Tuning a nanobody against ribosomal protein bL12

The starting design was a 118-residue nanobody directed at the large ribosomal subunit protein bL12 of Candidatus Tremblaya phenacola. All structures and binding effects described here came from computation rather than measurement.

Target: MQTKDELLKQIESMSVTELNELIEALAKRFNISSSLTNLKANVNTKGQKANDNLDSKEFKVVLTDVGNNKIAVIKIIREVSGLGLKESKDIVENVPKLIKKNLNKMQAEEVKAKIETVGAKANVE

Starting nanobody: QVQLQESGGGLVQAGGSLRLSCAGSGRFSSLNYAAWFRQAPGKEREFVSSIESDGGSTVYRDSVKGRFTIARDNAANAVYLQMNSLKPEDTAVYYCAAGNEWPNYDYWGQGTQVTVSS

The two are predicted to dock like this:
Amino acid sequence: MQTKDELLKQIESMSVTELNELIEALAKRFNISSSLTNLKANVNTKGQKANDNLDSKEFKVVLTDVGNNKIAVIKIIREVSGLGLKESKDIVENVPKLIKKNLNKMQAEEVKAKIETVGAKANVE
Amino acid sequence: QVQLQESGGGLVQAGGSLRLSCAGSGRFSSLNYAAWFRQAPGKEREFVSSIESDGGSTVYRDSVKGRFTIARDNAANAVYLQMNSLKPEDTAVYYCAAGNEWPNYDYWGQGTQVTVSS
Repeated sequence: MQTKDELLKQIESMSVTELNELIEALAKRFNISSSLTNLKANVNTKGQKANDNLDSKEFKVVLTDVGNNKIAVIKIIREVSGLGLKESKDIVENVPKLIKKNLNKMQAEEVKAKIETVGAKANVE
Repeated sequence: QVQLQESGGGLVQAGGSLRLSCAGSGRFSSLNYAAWFRQAPGKEREFVSSIESDGGSTVYRDSVKGRFTIARDNAANAVYLQMNSLKPEDTAVYYCAAGNEWPNYDYWGQGTQVTVSS
């Protein structure tokens, strides 16, 4: 019972500088928890640290209009998804259809842009 | 491994041009994809342009299409971004990236600042 109230009291008595340091320490601790997956990526890394917050993989790309170049769209789907020819053809024949999920925002924007380069349309969701 | 180094950034007036260069080391020319991204202060990093290793397939963000041109010189281990008709909204740190599994990029440079004044 006392622990929660004591913690709140300590936080309220902290200076802005001290509170900011606590927030940074907590963020560092969470980064340590996630670093197991980052260790594999970091073997070949460039030292980019700020990207961890921007690499949230919550976006997906949905094909909405195939346009006039079905073959080019099939190639893009196979490239981004690793799907076989039959699966990729099924997607282009049954729009709207999910192409890829678990992308970060930059990846989703690039995939959408590439699809639109060949005359198709896609949404980032 | 591969290391990337951007250059060519600076201060330029609106309507001006800059050419960014990305020098790669090691096996840079064997990577299938290279790209430029940018990040303005207080904003999320965003895709600008990408190019495949053969130089034939290029992709551009809509807001830069017709103004920016990406090029790749595998003999020089380099990727370039020619930026024309620059606008204040193009002000950002520009990052070079490269990788083999599109749209994933495993290697990143440290960035170069581009500032466009009105």

Residues are numbered sequentially along each chain, not by an antibody scheme. The nanobody sat against a helical face of the target. Its CDR3 loop, from Trp102 to Tyr105, lay across target Val80, Gln107, Glu110 and Val111, with CDR1 and CDR2 touching alongside. Framework residues covered target Met106 and formed salt bridges to Lys105 and Glu109. Each step below altered the working design, the best nanobody up to that point.

Step 1. Following Glu52 to Arg, Pro103 to Val and Asn104 to Gly, the nanobody was predicted to bind far more weakly. Glu52 had paired with target Lys114, Pro103 had rested on Val80, Gln107 and Val111, and Asn104 had hydrogen-bonded to Gln107. The variant had no reliable pose, and the three effects could not be separated.

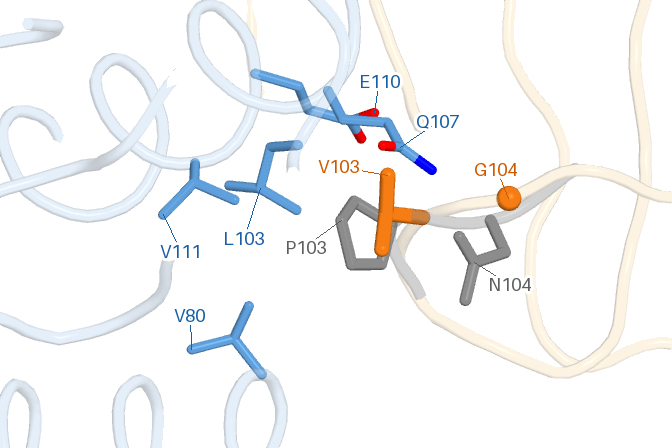
Pro103 to Val and Asn104 to Gly on the earlier pose near target Val80, Gln107 and Val111, with old side chains gray, new ones orange and target residues blue. These views use one predicted model apiece and draw its polar contacts as dashes; the text goes by what most predictions agree on, which may be fewer bonds.

Step 2. With Pro103 to Ser alone, the modelled association deteriorated. No dependable pose emerged, but a small polar serine probably covered the target's two valines poorly, and it also gave up proline's stiffening of the loop.

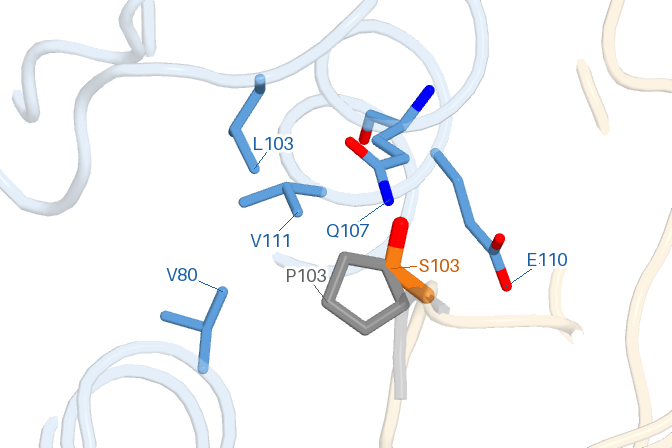
Pro103 to Ser on the earlier pose, near target Val80, Gln107 and Val111.

Step 3. According to the prediction, the variant carrying Val59 to Gly and Pro103 to Gly bound far worse than the working design. Val59, in CDR2, had leaned on target Ala113 and Lys114. Glycine has no side chain, so two patches of nonpolar contact were presumably lost together, although the complex could not be placed with confidence.

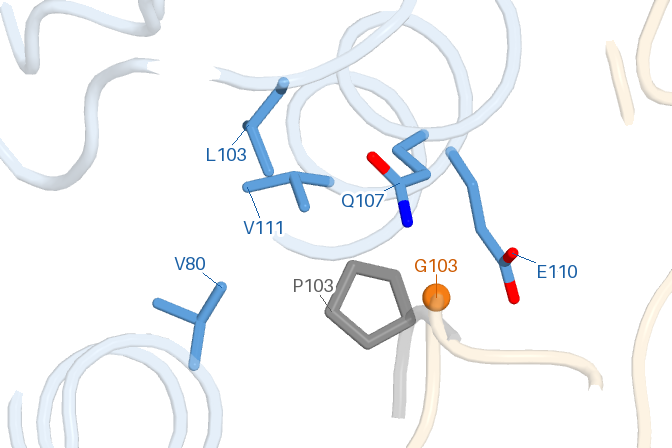
Pro103 to Gly on the earlier pose, near target Val80, Gln107 and Val111.

Step 4. For Ser57 to Val, the computed verdict was improved binding, and this variant became the working design. Both serine and valine at this CDR2 position only grazed target Lys114, so the contacts did not explain the gain.

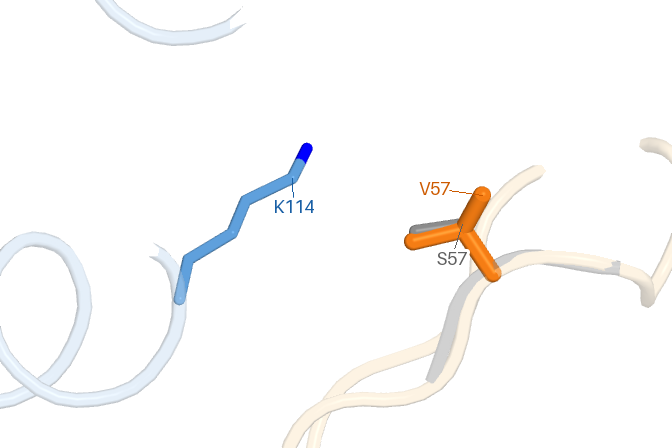
Ser57 to Val beside target Lys114, with the old nanobody laid onto the new pose.

Step 5. Against the target, the Tyr105 to His form was predicted to perform far worse than the working design. Histidine kept the hydrogen bond to target Glu110 but no longer packed against it. The nanobody also shifted, and its Tyr33 stopped packing on target Glu79. The larger tyrosine ring apparently supplied something that the hydrogen bond alone could not.

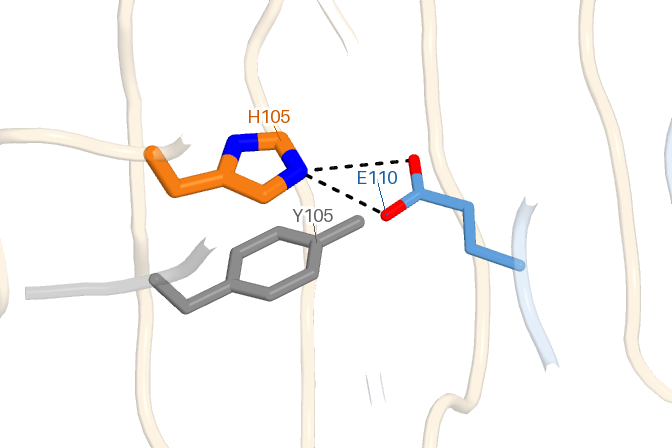
Tyr105 to His beside target Glu110.

Step 6. Combining Glu52 to Arg, Ser53 to Leu and Pro103 to Leu left predicted affinity about unchanged, and the working design was kept. Leu103 reached target Lys100, Gln107, Glu110 and Val111, and made a backbone hydrogen bond to Gln107. However, Arg52 gave up the Lys114 salt bridge, Leu53 found no partner, and in the shifted pose Tyr33 left target Glu79. Gains and losses may have cancelled.

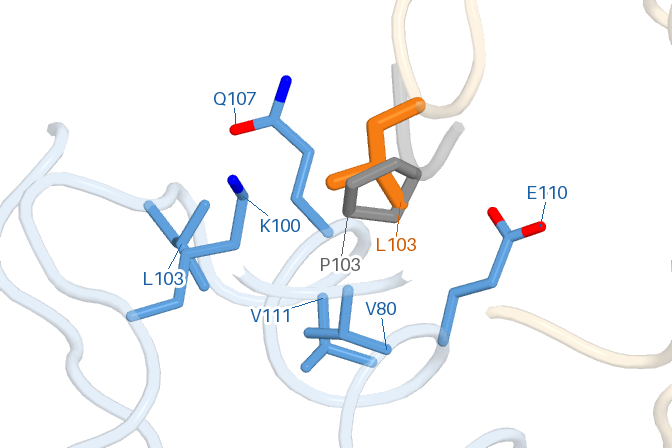
Pro103 to Leu among target Val80, Lys100, Gln107, Glu110 and Val111.

Step 7. Following Ser50 to Val, Glu101 to Asp and Pro103 to Glu, computed binding was far weaker, with no trustworthy pose. Valine could not replace Ser50's hydrogen bond to target Glu110, and glutamate put a charge where proline had met nonpolar surface. Either could have been costly, whereas Glu101 had made no lasting contact.

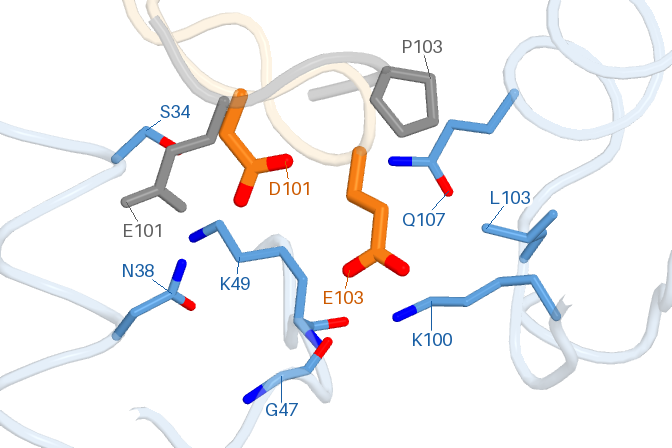
Pro103 to Glu and Glu101 to Asp on the earlier pose, with target residues including Lys100 and Gln107.

Step 8. With Arg27 to Pro, Tyr33 to Trp and Pro103 to Leu, the predicted association worsened. Leu103 again bonded through its backbone to target Gln107. In CDR1, Trp33 lost tyrosine's hydrogen bond and packing with target Glu79 and merely brushed Lys114, while position 27 stayed clear of the target. Nanobody Glu52 also lost its salt bridge. These losses plausibly outweighed anything leucine added.

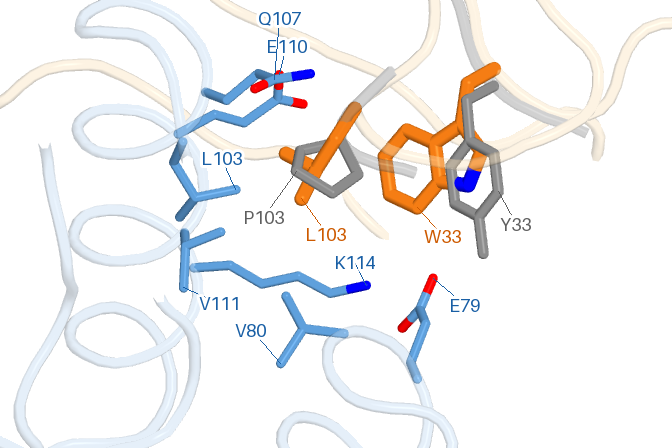
Pro103 to Leu and Tyr33 to Trp near target Glu79, Gln107, Val111 and Lys114.

Step 9. According to the prediction, the Trp102 to Ala variant bound far worse than the working design. Tryptophan had spread over target Ile76, Glu79, Val80, Glu110, Val111 and Lys114 and hydrogen-bonded to Glu110. Alanine only skimmed this surface, probably leaving it underfilled. The pose moved, breaking the nanobody's Ser50 hydrogen bond and Glu52 salt bridge.

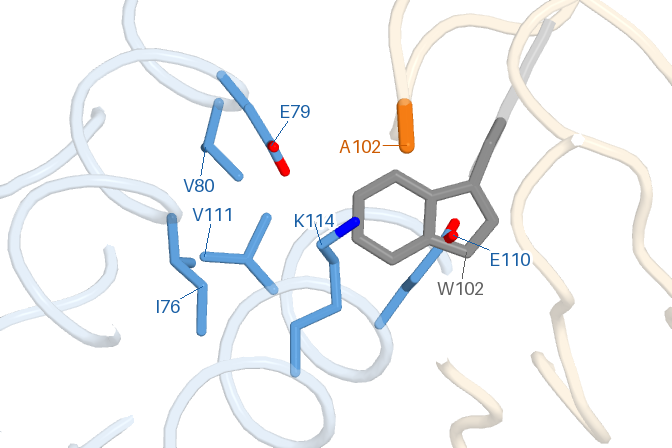
Trp102 to Ala against target Ile76, Glu79, Val80, Glu110, Val111 and Lys114.

Step 10. For Glu52 to Arg together with Trp102 to Ala, the computed verdict was greatly weakened binding. No convincing pose was found. Reversing the charge near target Glu79 and Lys114 evidently did not make up for the missing tryptophan ring.

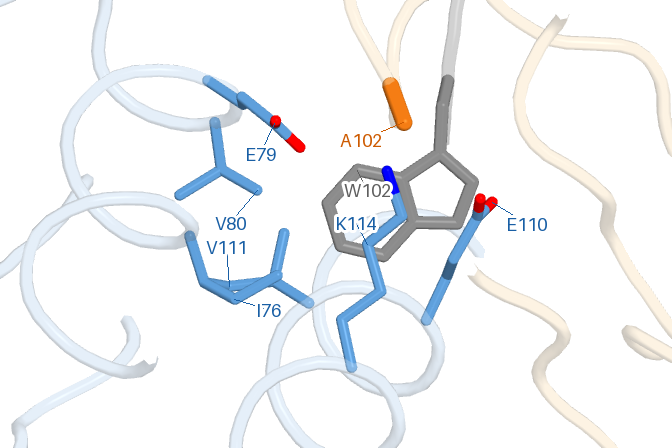
Trp102 to Ala with target Ile76, Glu79, Val80, Glu110, Val111 and Lys114.

Step 11. The form with Tyr105 to Pro, Asp106 to Glu and Tyr107 to Ile performed far worse in the model than the working design, and its pose was uncertain. Of these CDR3 residues, only Tyr105 had steadily engaged the target, at Glu110. In light of step 5, its loss was the likeliest cause, though proline may also have distorted the loop.

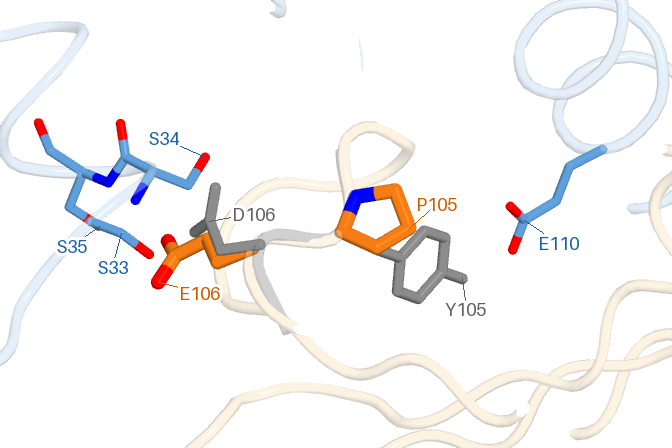
Asp106 to Glu and Tyr105 to Pro on the earlier pose, with target Ser33, Ser34, Ser35 and Glu110.

Step 12. Introducing Tyr33 to Thr, Glu101 to Tyr and Tyr107 to Phe kept expected affinity roughly level, so the working design stood. The pose shifted, Tyr33's hold on target Glu79 disappeared, and none of the new residues made a steady contact. That hold therefore seemed dispensable in this combination, for reasons the contacts did not reveal.

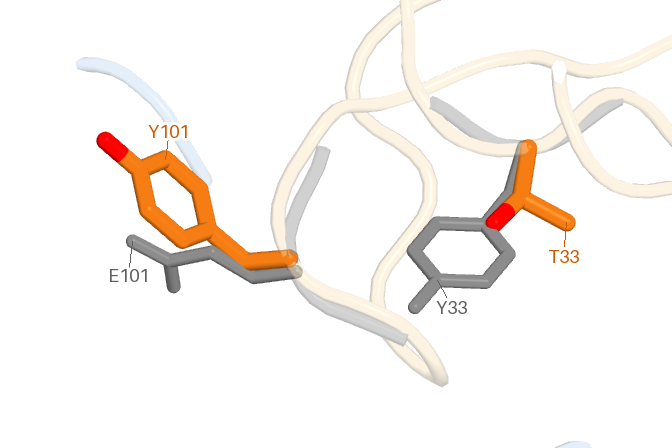
Tyr33 to Thr and Glu101 to Tyr, with the old nanobody laid onto the new pose and no target residue near enough to draw.

Step 13. Following Trp102 to Ala and Pro103 to Leu, the nanobody was predicted to bind more strongly, and both substitutions entered the working design. In a shifted pose, Ala102 rested on target Glu79, while Leu103 covered Val80, Lys100, Glu110 and Val111 and bonded through its backbone to Gln107. The Ser50 hydrogen bond and Glu52 salt bridge were lost, as in step 9. Only Leu103 distinguished this variant from that one, so it accounted for the reversal. Leucine probably took over part of the surface that tryptophan had covered, and unlike proline it had a backbone NH available for bonding.

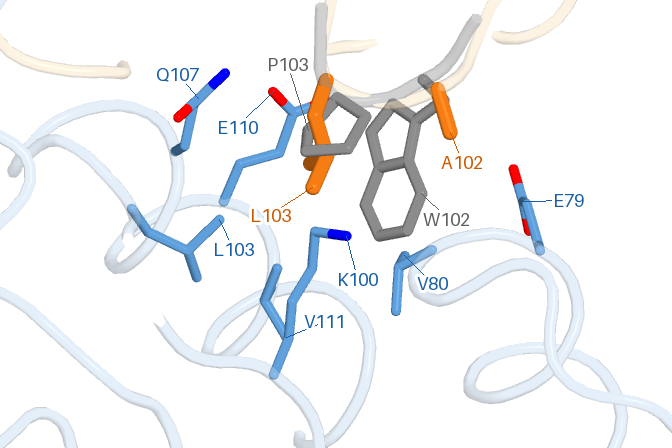
Pro103 to Leu and Trp102 to Ala among target Glu79, Val80, Lys100, Gln107, Glu110 and Val111.

Step 14. With Glu52 to Arg, Val57 to Ala and Asp106 to Asn, the modelled association improved, and all three were carried forward. Glu52, by now without its salt bridge, had sat near the like charge of target Glu79, which Arg52 touched only lightly. Positions 57 and 106 made no steady contact before or after. Relief of repulsion was a plausible reason, but the pose also moved and no substitution could be credited alone.

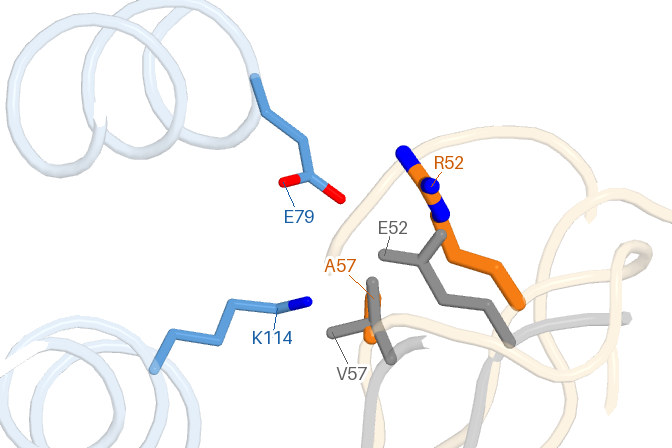
Glu52 to Arg and Val57 to Ala near target Glu79 and Lys114.

Step 15. According to the prediction, the variant with Tyr33 to Ser, Ser50 to Asn and Val59 to Gln bound far worse than the working design, and it lacked a reliable pose. Tyr33 had engaged target Glu79, Val59 had packed on Ala113 and Lys114, and Ser50 had regained its bond to Glu110. Disturbing all three probably removed too much support.

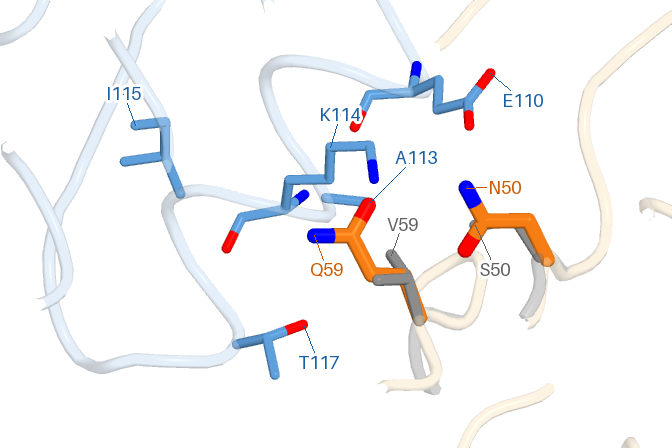
Val59 to Gln and Ser50 to Asn on the earlier pose, near target Glu110, Ala113 and Lys114.

Step 16. For Ser50 to Gly, the computed verdict was much weaker binding. Without the hydroxyl, the hydrogen bond to target Glu110 vanished. The nanobody shifted, and its framework Phe47 lost a backbone hydrogen bond to target Glu109, suggesting that serine helped to seat this design.

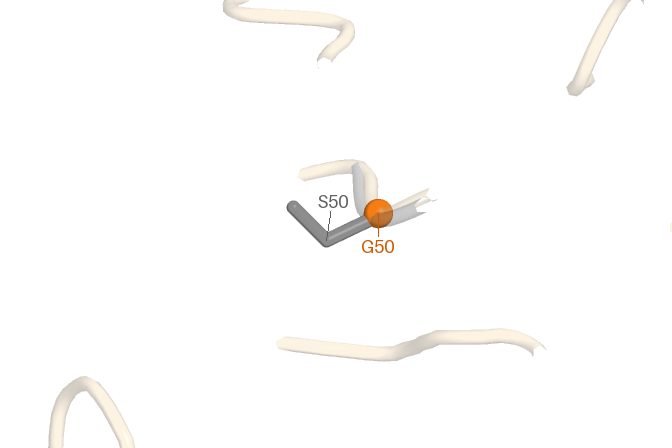
Ser50 to Gly, with the old nanobody laid onto the new pose and no target residue near enough to draw.

Step 17. The form with Tyr33 to Pro and Asn104 to Leu was predicted to perform far worse than the working design, with no credible pose. Tyr33 had bonded to and packed on target Glu79, whereas Asn104 had only brushed Gln107. Since threonine had been tolerated at position 33 in step 12, backbone strain from proline or a poor fit of leucine may have contributed.

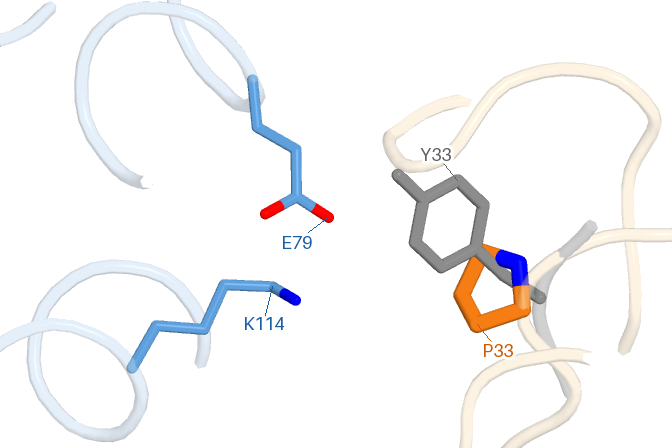
Tyr33 to Pro on the earlier pose, near target Glu79 and Lys114.

The best design was the one from step 14. It was predicted to bind far better than the start, with a confidently modelled interface, and differed by Glu52 to Arg, Ser57 to Ala, Trp102 to Ala, Pro103 to Leu and Asp106 to Asn.

Final nanobody: QVQLQESGGGLVQAGGSLRLSCAGSGRFSSLNYAAWFRQAPGKEREFVSSIRSDGGATVYRDSVKGRFTIARDNAANAVYLQMNSLKPEDTAVYYCAAGNEALNYNYWGQGTQVTVSS

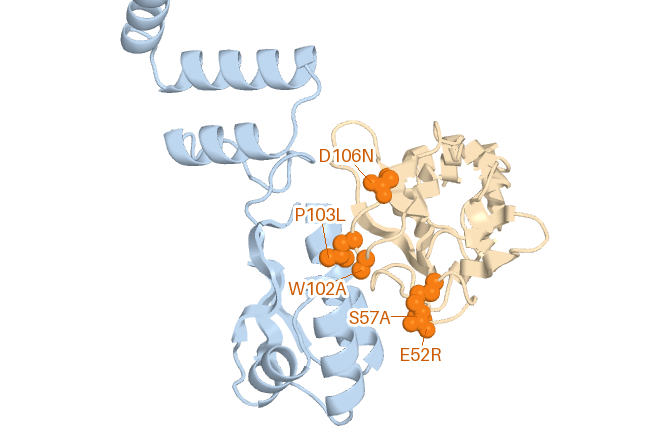
The final complex, with the target pale blue, the nanobody pale orange and side chains that differ from the start as orange spheres.

The predictions favored substantial nonpolar cover over target Val80 and Val111, supplied by nanobody Trp102 with Pro103 or, better, by Ala102 with Leu103. They also favored hydroxyl groups directed at target Glu110: serine at nanobody position 50 and tyrosine at 105, whose ring added packing. Around this core, the best design kept Val59 on target Ala113 and Lys114, and Tyr33 on Glu79, though the latter was replaceable in one combination. In its framework, which was never varied, Phe37 and Arg45 covered target Met106, and Phe47 and Arg61 held Glu109.

The predictions argued against shrinking position 102 without leucine beside it, and against serine at 103, glycine at 50 or histidine at 105. More tentatively, they disfavored glycine or glutamate at 103, proline at 33 or 105, and an acidic residue at 52 once it had lost its salt bridge to target Lys114.